The target is the bacterial UPF0235 protein HZ993_11205.

Target sequence: MTPSRPRNATGDTFFAWDGDTLVVNILGKPAASKDAIGKPMGTQLKVSVTAAPKDGKATDHMVRFLAPLFGVAVADIEVVFGQESIHKQLRIKAPKKLPAVFSV

Starting binder sequence: DKLMRRYYEIAKNDPELMPLYEDMLKMYLAYKKAKEKYYRRKAAAGGGGIEDDEDEYQYYLQQYKFRELLFLLEVRRIEKARNQ

A model of the two together, with the target as the first chain:
Amino acid sequence: MTPSRPRNATGDTFFAWDGDTLVVNILGKPAASKDAIGKPMGTQLKVSVTAAPKDGKATDHMVRFLAPLFGVAVADIEVVFGQESIHKQLRIKAPKKLPAVFSV
Amino acid sequence: DKLMRRYYEIAKNDPELMPLYEDMLKMYLAYKKAKEKYYRRKAAAGGGGIEDDEDEYQYYLQQYKFRELLFLLEVRRIEKARNQ
């Protein structure tokens, strides 16, 4: 059962629901010591990956890291923009699981 | 820009939408300014981007697109409520 979603808030939030799709503002931290979902930083969620920040490889690695955490396939995560930037937006189609930072 | 004028026309008739439109417009203008600066300075540097300008441009792109989403979701919510 999908819990009831509140109205999308204005102000400092790092995600919004577009139907069953979760839209997330990411602040990427490449070349980190480990892959991890970090703290929200205002309107962005910090996500660390070990991959170097080169040719979009860190973003591809991040998507592979995130997919199982949301219970989706890699193909269910779209990088809307920011393939080669630390400021990126992801669309995660019909996530079956949510990391704890989304339980607010 | 034609898209932002269209969004204004939608919002001007609904005082609940106007604050969302204004937030979106603010980020859109910051995004345009940062984008113009990045590409102007990239061209002057022979095609290589300036990392700080690129970061600023991408940050405001994220912020603009997020506010656009929030605006459009609210438009959809209001239209759904009117259709009863």
């Amino acid at each position: 059962m999908t819990p009831s979603r509140p109205r999308n808030a204005t102000g400092d939030t790092f995600f919004a629901w577009d139907g069953d799709t979760l839209v997330v503002n990411i602040l990427g931290k490449p070349a980190a010591s480990k892959d991890a979902i970090g703290k929200p930083m205002g309107t962005q969620l910090k996500v660390s990956v070990t991959a170097a920040p080169k040719d979009g490889k860190a973003t591809d690695h991040m998507v592979r890291f995130l997919a199982p955490l949301f219970g989706v396939a890699v193909a269910d995560i779209e990088v809307v923009f920011g393939q080669e930037s630390i400021h990126k937006q992801l669309r995660i189609k019909a996530p079956k699981k949510l990391p704890a930072v989304f339980s607010v | 820009d034609k898209l932002m004028r269209r969004y204004y026309e939608i919002a001007k008739n609904d005082p609940e939408l106007m604050p969302l439109y204004e937030d979106m417009l603010k980020m859109y203008l910051a995004y345009k300014k940062a984008k113009e600066k990045y590409y102007r300075r990239k061209a002057a540097a022979g095609g290589g981007g300036i990392e700080d300008d690129e970061d600023e441009y991408q940050y405001y792109l994220q912020q603009y697109k997020f506010r656009e989403l929030l605006f459009l979701l609210e438009v959809r919510r209001i239209e759904k409520a009117r259709n009863q």

All structures and outcomes here come from computational prediction, not from experiment.

## Design 1

Problem: How does L69M+L73M+R76Q, in the binder's third helix, compare with the start?

Solution: It ranks far lower. Originally, both leucines pack against target Asp18, Leu69 also meets target Val23, and Arg76 forms a salt bridge with Asp18. Glutamine lacks that charge, but no reliable binding arrangement is predicted, and the changes cannot be separated. The start remains the incumbent, the best design so far.

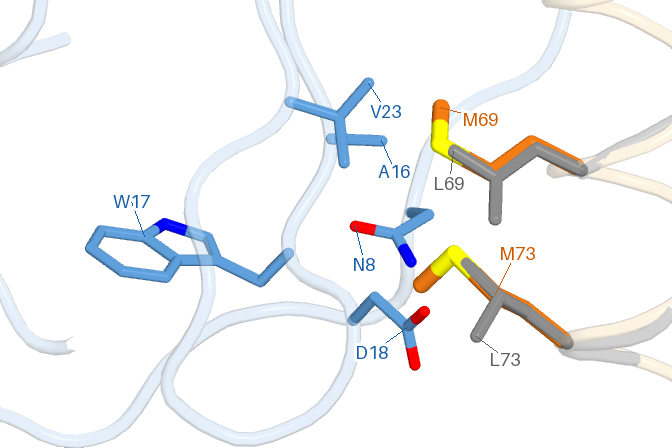
L69M and L73M overlaid on the earlier pose near target Asp18 and Val23, with old side chains gray, new ones orange and target residues blue. Each close-up shows one of several predicted models, with close polar atoms joined by dashes; only those that persist from model to model count as bonds in the text.

## Design 2

Problem: What does K65D do in the same helix?

Solution: It is predicted to be strongly deleterious. Binder Lys65 lies against target Phe81, whereas the variant cannot be placed confidently. Short, negative aspartate is probably a poor substitute for lysine's long carbon chain and positive tip beside an aromatic ring.

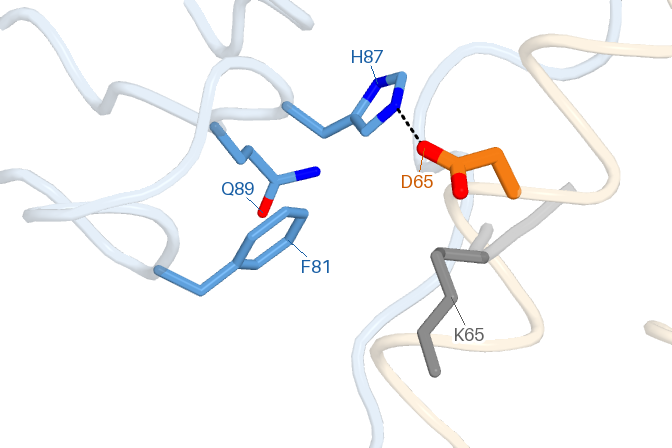
K65D beside target Phe81, His87 and Gln89.

## Design 3

Problem: What about L61A, one turn away?

Solution: It is predicted to be neutral and is not kept. Alanine only grazes target Phe81, which leucine packed against. Binder Gln62 gains contact with target His87, while binder Leu69 leaves target Asp18. Leucine's bulk appears dispensable at 61.

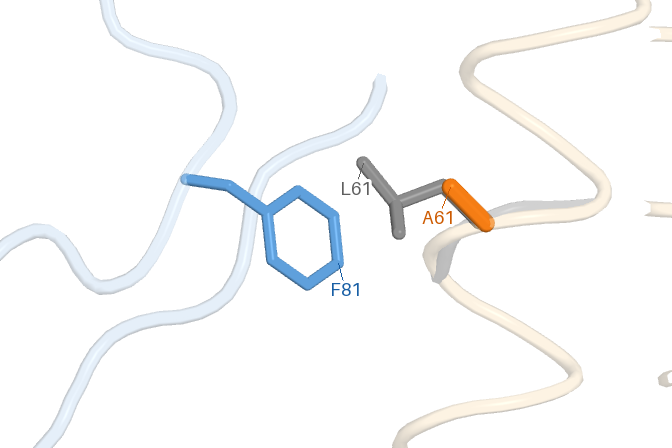
L61A next to target Phe81.

## Design 4

Problem: How does D23N+L70V+E79R, spanning the second and third helices, fare?

Solution: It comes out ahead in the prediction and becomes the incumbent. Binder positions 23 and 79 make no steady target contact before or after. Leu70 brushes target Ala9 and Ala16, Val70 only Ala9, and binder Leu69 stops packing on target Asp18. These contacts do not explain the gain, and no single change can be credited.

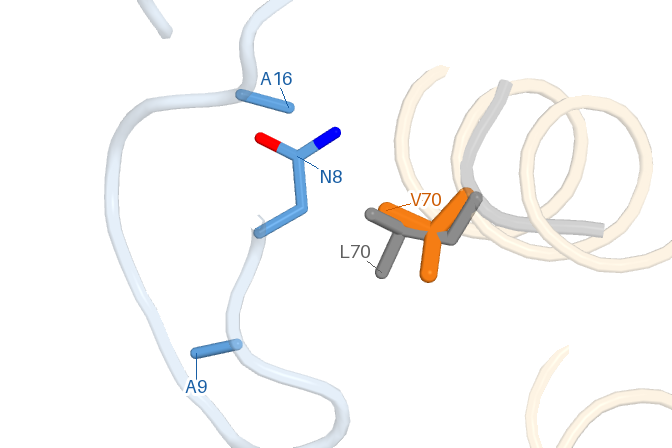
L70V near target Asn8, Ala9 and Ala16.

## Design 5

Problem: What follows from L73I?

Solution: It ranks level with the incumbent, which stays. Isoleucine packs against target Asp18 as leucine does, suggesting that either branching pattern fits at this size.

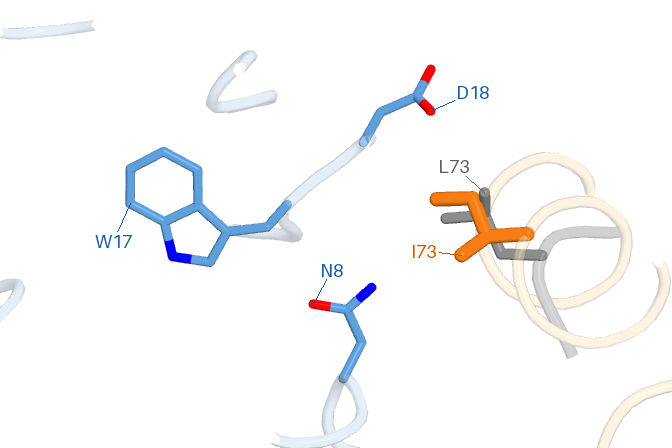
L73I with target Asn8, Trp17 and Asp18.

## Design 6

Problem: Where does D55Y+F66I+L73M rank?

Solution: Far lower. Binder Phe66 spreads across target Thr13, Phe14, Phe15, Ala16 and Asn25; isoleucine keeps only Phe15 and Ala16, adding Val23. Tyr55 trades aspartate's hydrogen bond to target His87 for packing, and Met73 merely skims target Asp18. Binder Lys65 also loses target Phe81. Removing the broad ring plausibly matters, though that change is not isolated.

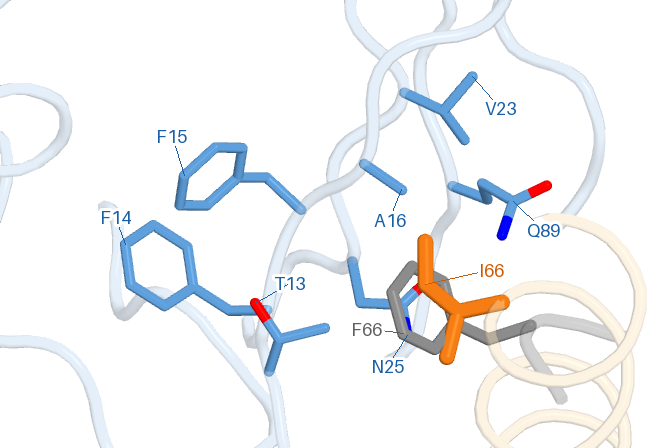
F66I facing target Thr13 through Ala16, Val23 and Asn25.

## Design 7

Problem: What is the effect of Q58M, early in the third helix?

Solution: It is predicted to be beneficial, and this design becomes the incumbent. Both side chains pack against target Ser85 and His87. With the partners unchanged, the likely advantage is chemical: flexible, nonpolar methionine can lie against the histidine ring without partly burying a polar amide.

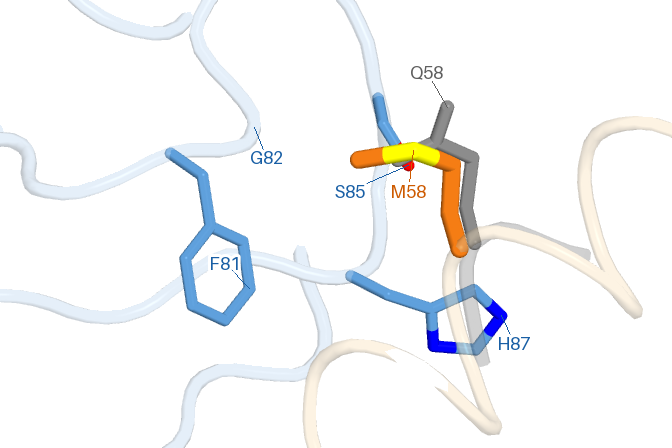
Q58M beside target Ser85 and His87.

## Design 8

Problem: How does D55N+V70A+L73A compare?

Solution: It comes out far behind in the prediction. Asn55 packs on target His87, which Asp55 only brushes in this incumbent, but binder Met58 loses that contact. Ala70 no longer reaches the target, Ala73 leaves target Asp18, and the salt bridge from binder Glu74 to target Arg7 disappears. The smaller side chains may leave this end of the interface underpacked.

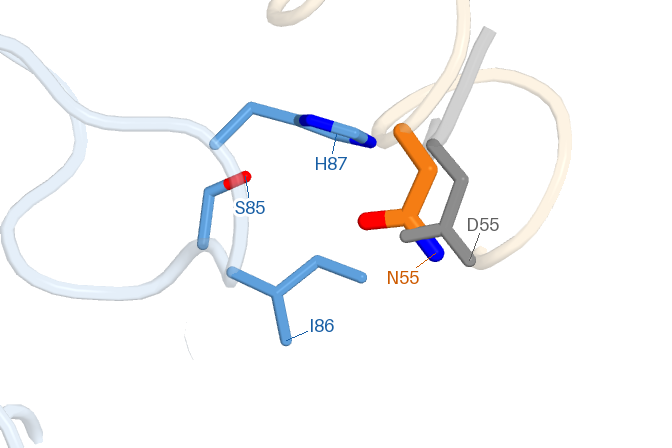
D55N near target Ser85, Ile86 and His87.

## Design 9

Problem: What does K37R+L61F+R82A do?

Solution: The set is predicted to be neutral and is not carried forward. Binder positions 37 and 82 stay clear of the target, and Phe61 packs on target Phe81 as leucine does. Together with L61A, this suggests that position 61 tolerates a range of sizes.

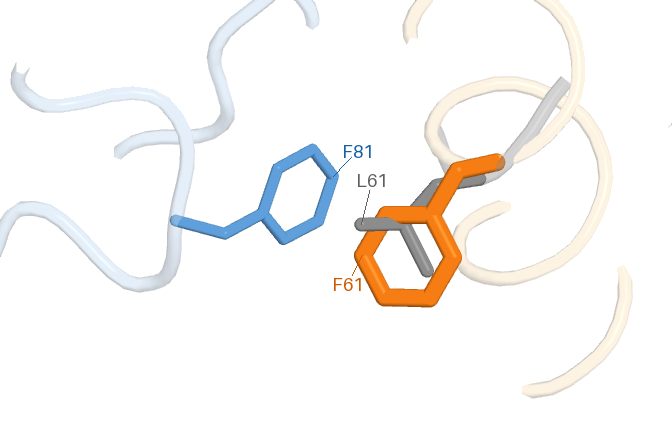
L61F next to target Phe81.

## Design 10

Problem: How does the charge reversal K2E, in the first helix, fare?

Solution: It ranks about the same, so the incumbent stands. Neither side chain steadily contacts the target, which probably explains the indifference.

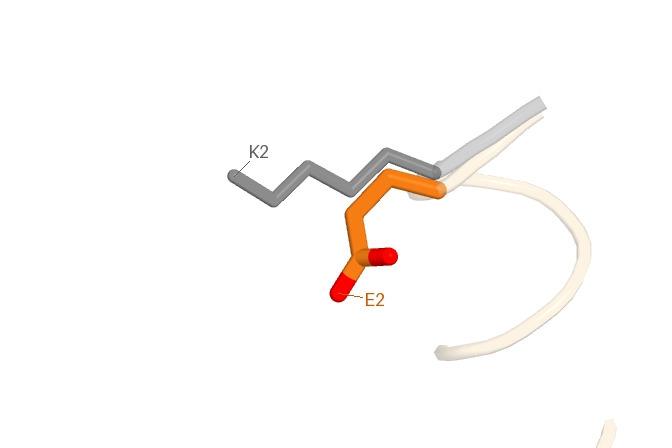
K2E, with no target residue close enough to draw.

## Design 11

Problem: What results from E16D+Y59S+R76T?

Solution: The combination is predicted to be strongly deleterious. Binder Tyr59 packs on target Gln44 and His87, while serine retains only His87. Thr76 loses arginine's salt bridge to target Asp18, and loop residue 16 its faint touch on target Arg7. Binder Gln63 also loses its hydrogen bond to target Thr43. Lost ring surface and lost charge pairing could both contribute.

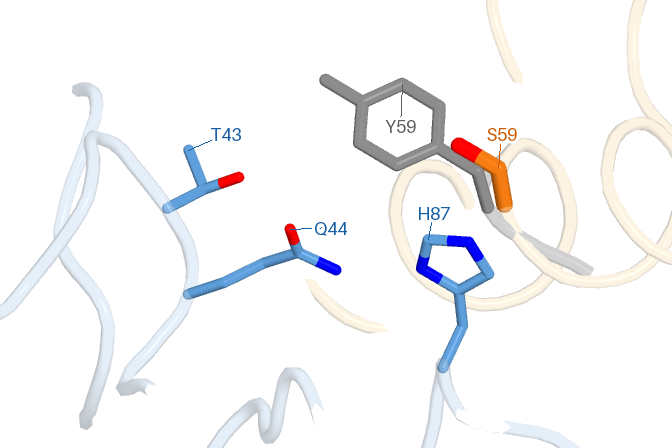
Y59S with target Thr43, Gln44 and His87.

## Design 12

Problem: Where does E16L+Q63L+L73M land?

Solution: Far behind in the prediction. Binder Leu63 packs on target Thr43 but cannot make glutamine's hydrogen bond. Binder Tyr59 now hydrogen-bonds to Thr43 and leaves target His87. Met73 still meets target Asp18, and Leu16 has no steady contact. Losing glutamine's polar group may disturb this patch, although the other changes could share responsibility.

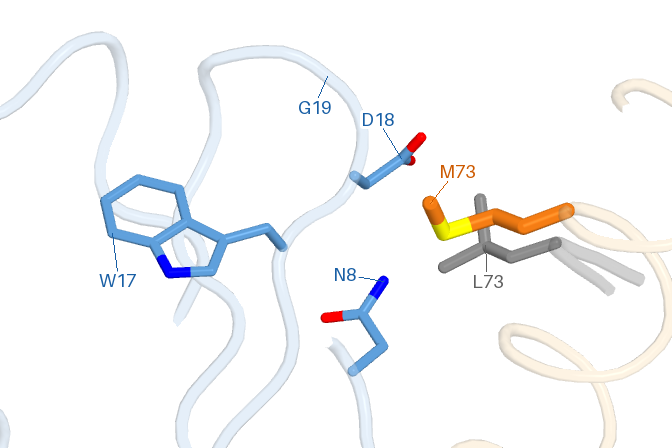
L73M near target Trp17, Asp18 and Gly19.

## Design 13

Problem: How does E54D+L73F+E74D perform?

Solution: It ranks much lower. Binder Asp54 gains packing on target Ile86 and a hydrogen bond to target His87. However, Phe73 loses target Asp18, and the shorter Asp74 loses glutamate's salt bridge to target Arg7. The bridge from binder Arg76 to Asp18 also goes, as does binder Leu20's contact with target Thr10. These losses apparently outweigh the gains.

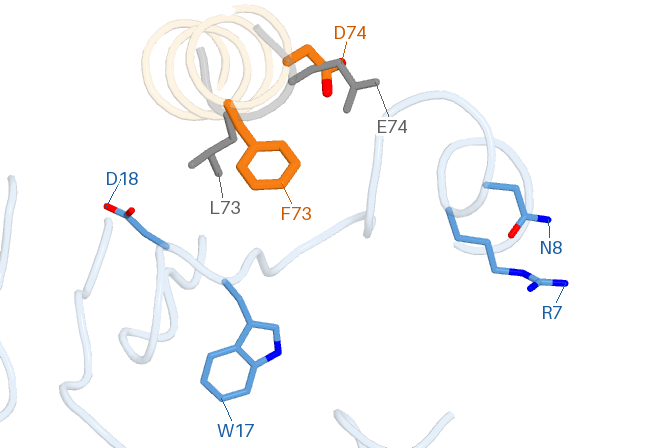
L73F and E74D near target Arg7 and Asp18.

## Design 14

Problem: What does L69V do by itself?

Solution: It ranks lower. Binder Leu69 packs against target Val23, whereas valine only grazes target Gln89. Valine is probably too short for this hydrophobic contact, and it is also less favorable in a helix.

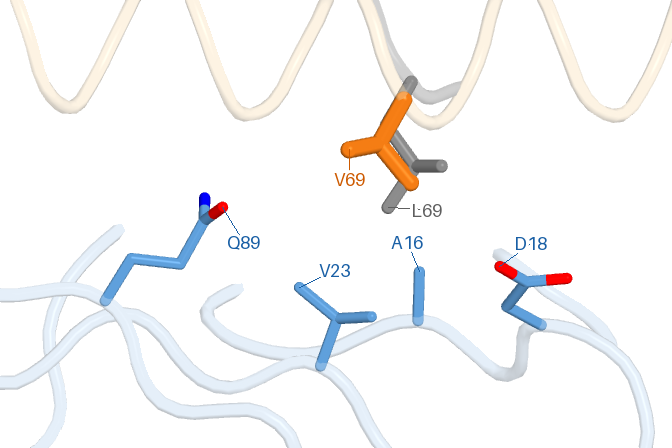
L69V with target Val23 and Gln89.

## Design 15

Problem: What is the outcome of K65Q+L69M+L73Y?

Solution: It comes out far behind, with no dependable placement predicted. The incumbent's residues at these positions pack on target Phe81, Val23 and Asp18, respectively. Altering them together may disrupt the helix's fit, but their individual effects are unknown.

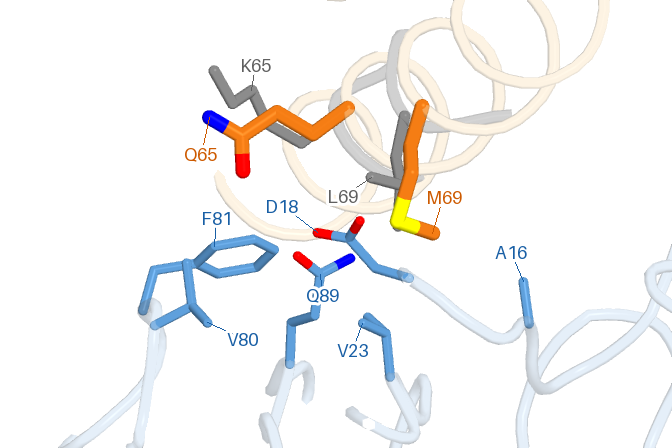
L69M and K65Q near target Val23 and Phe81.

## Design 16

Problem: How does I50V, in a binder loop, compare?

Solution: It is predicted to be neutral and is not kept. Neither residue steadily contacts the target, so trimming a carbon presumably matters little.

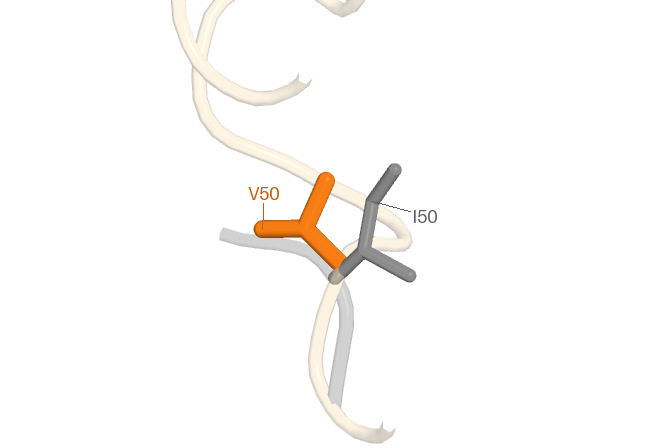
I50V, with no target residue near enough to show.

## What the predictions favor

The best overall is design 7, carrying D23N+Q58M+L70V+E79R. It ranks far higher than the start, and its interface is confidently predicted.

Final binder sequence: DKLMRRYYEIAKNDPELMPLYENMLKMYLAYKKAKEKYYRRKAAAGGGGIEDDEDEYMYYLQQYKFRELVFLLEVRRIRKARNQ

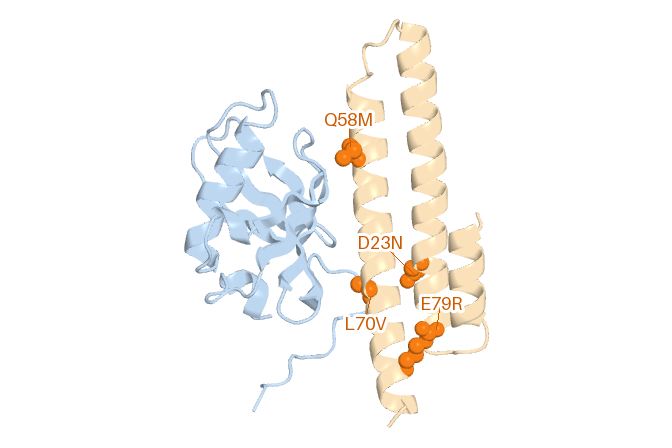
The final complex, with the target pale blue, the binder pale orange and side chains that differ from the start as orange spheres.

The binder's third helix carries most of the modelled interface. The predictions favor nonpolar methionine over glutamine at 58 against target Ser85 and His87, lysine at 65 against target Phe81, and leucine at 69 against target Val23. Leucine or isoleucine suits 73, beside target Asp18. Position 61 is permissive.

Other features look worth preserving, on less direct evidence. Aromatic Tyr59 covers target Gln44 and His87, and Phe66 covers target Thr13 through Ala16 and Asn25. Gln62, never varied, hydrogen-bonds to target Gln44 and the backbone of Ile26 and Lys88, while Gln63 bonds to target Thr43. Binder Arg67, Glu74 and Arg76 pair with the opposite charges of target Asp12, Arg7 and Asp18, respectively.

The predictions argue against aspartate at 65 and valine at 69. They also suggest caution about removing the rings at 59 and 66, the amide at 63 or the salt bridges, and about other residues at 73, although those changes rank lower only in combinations and are untested alone.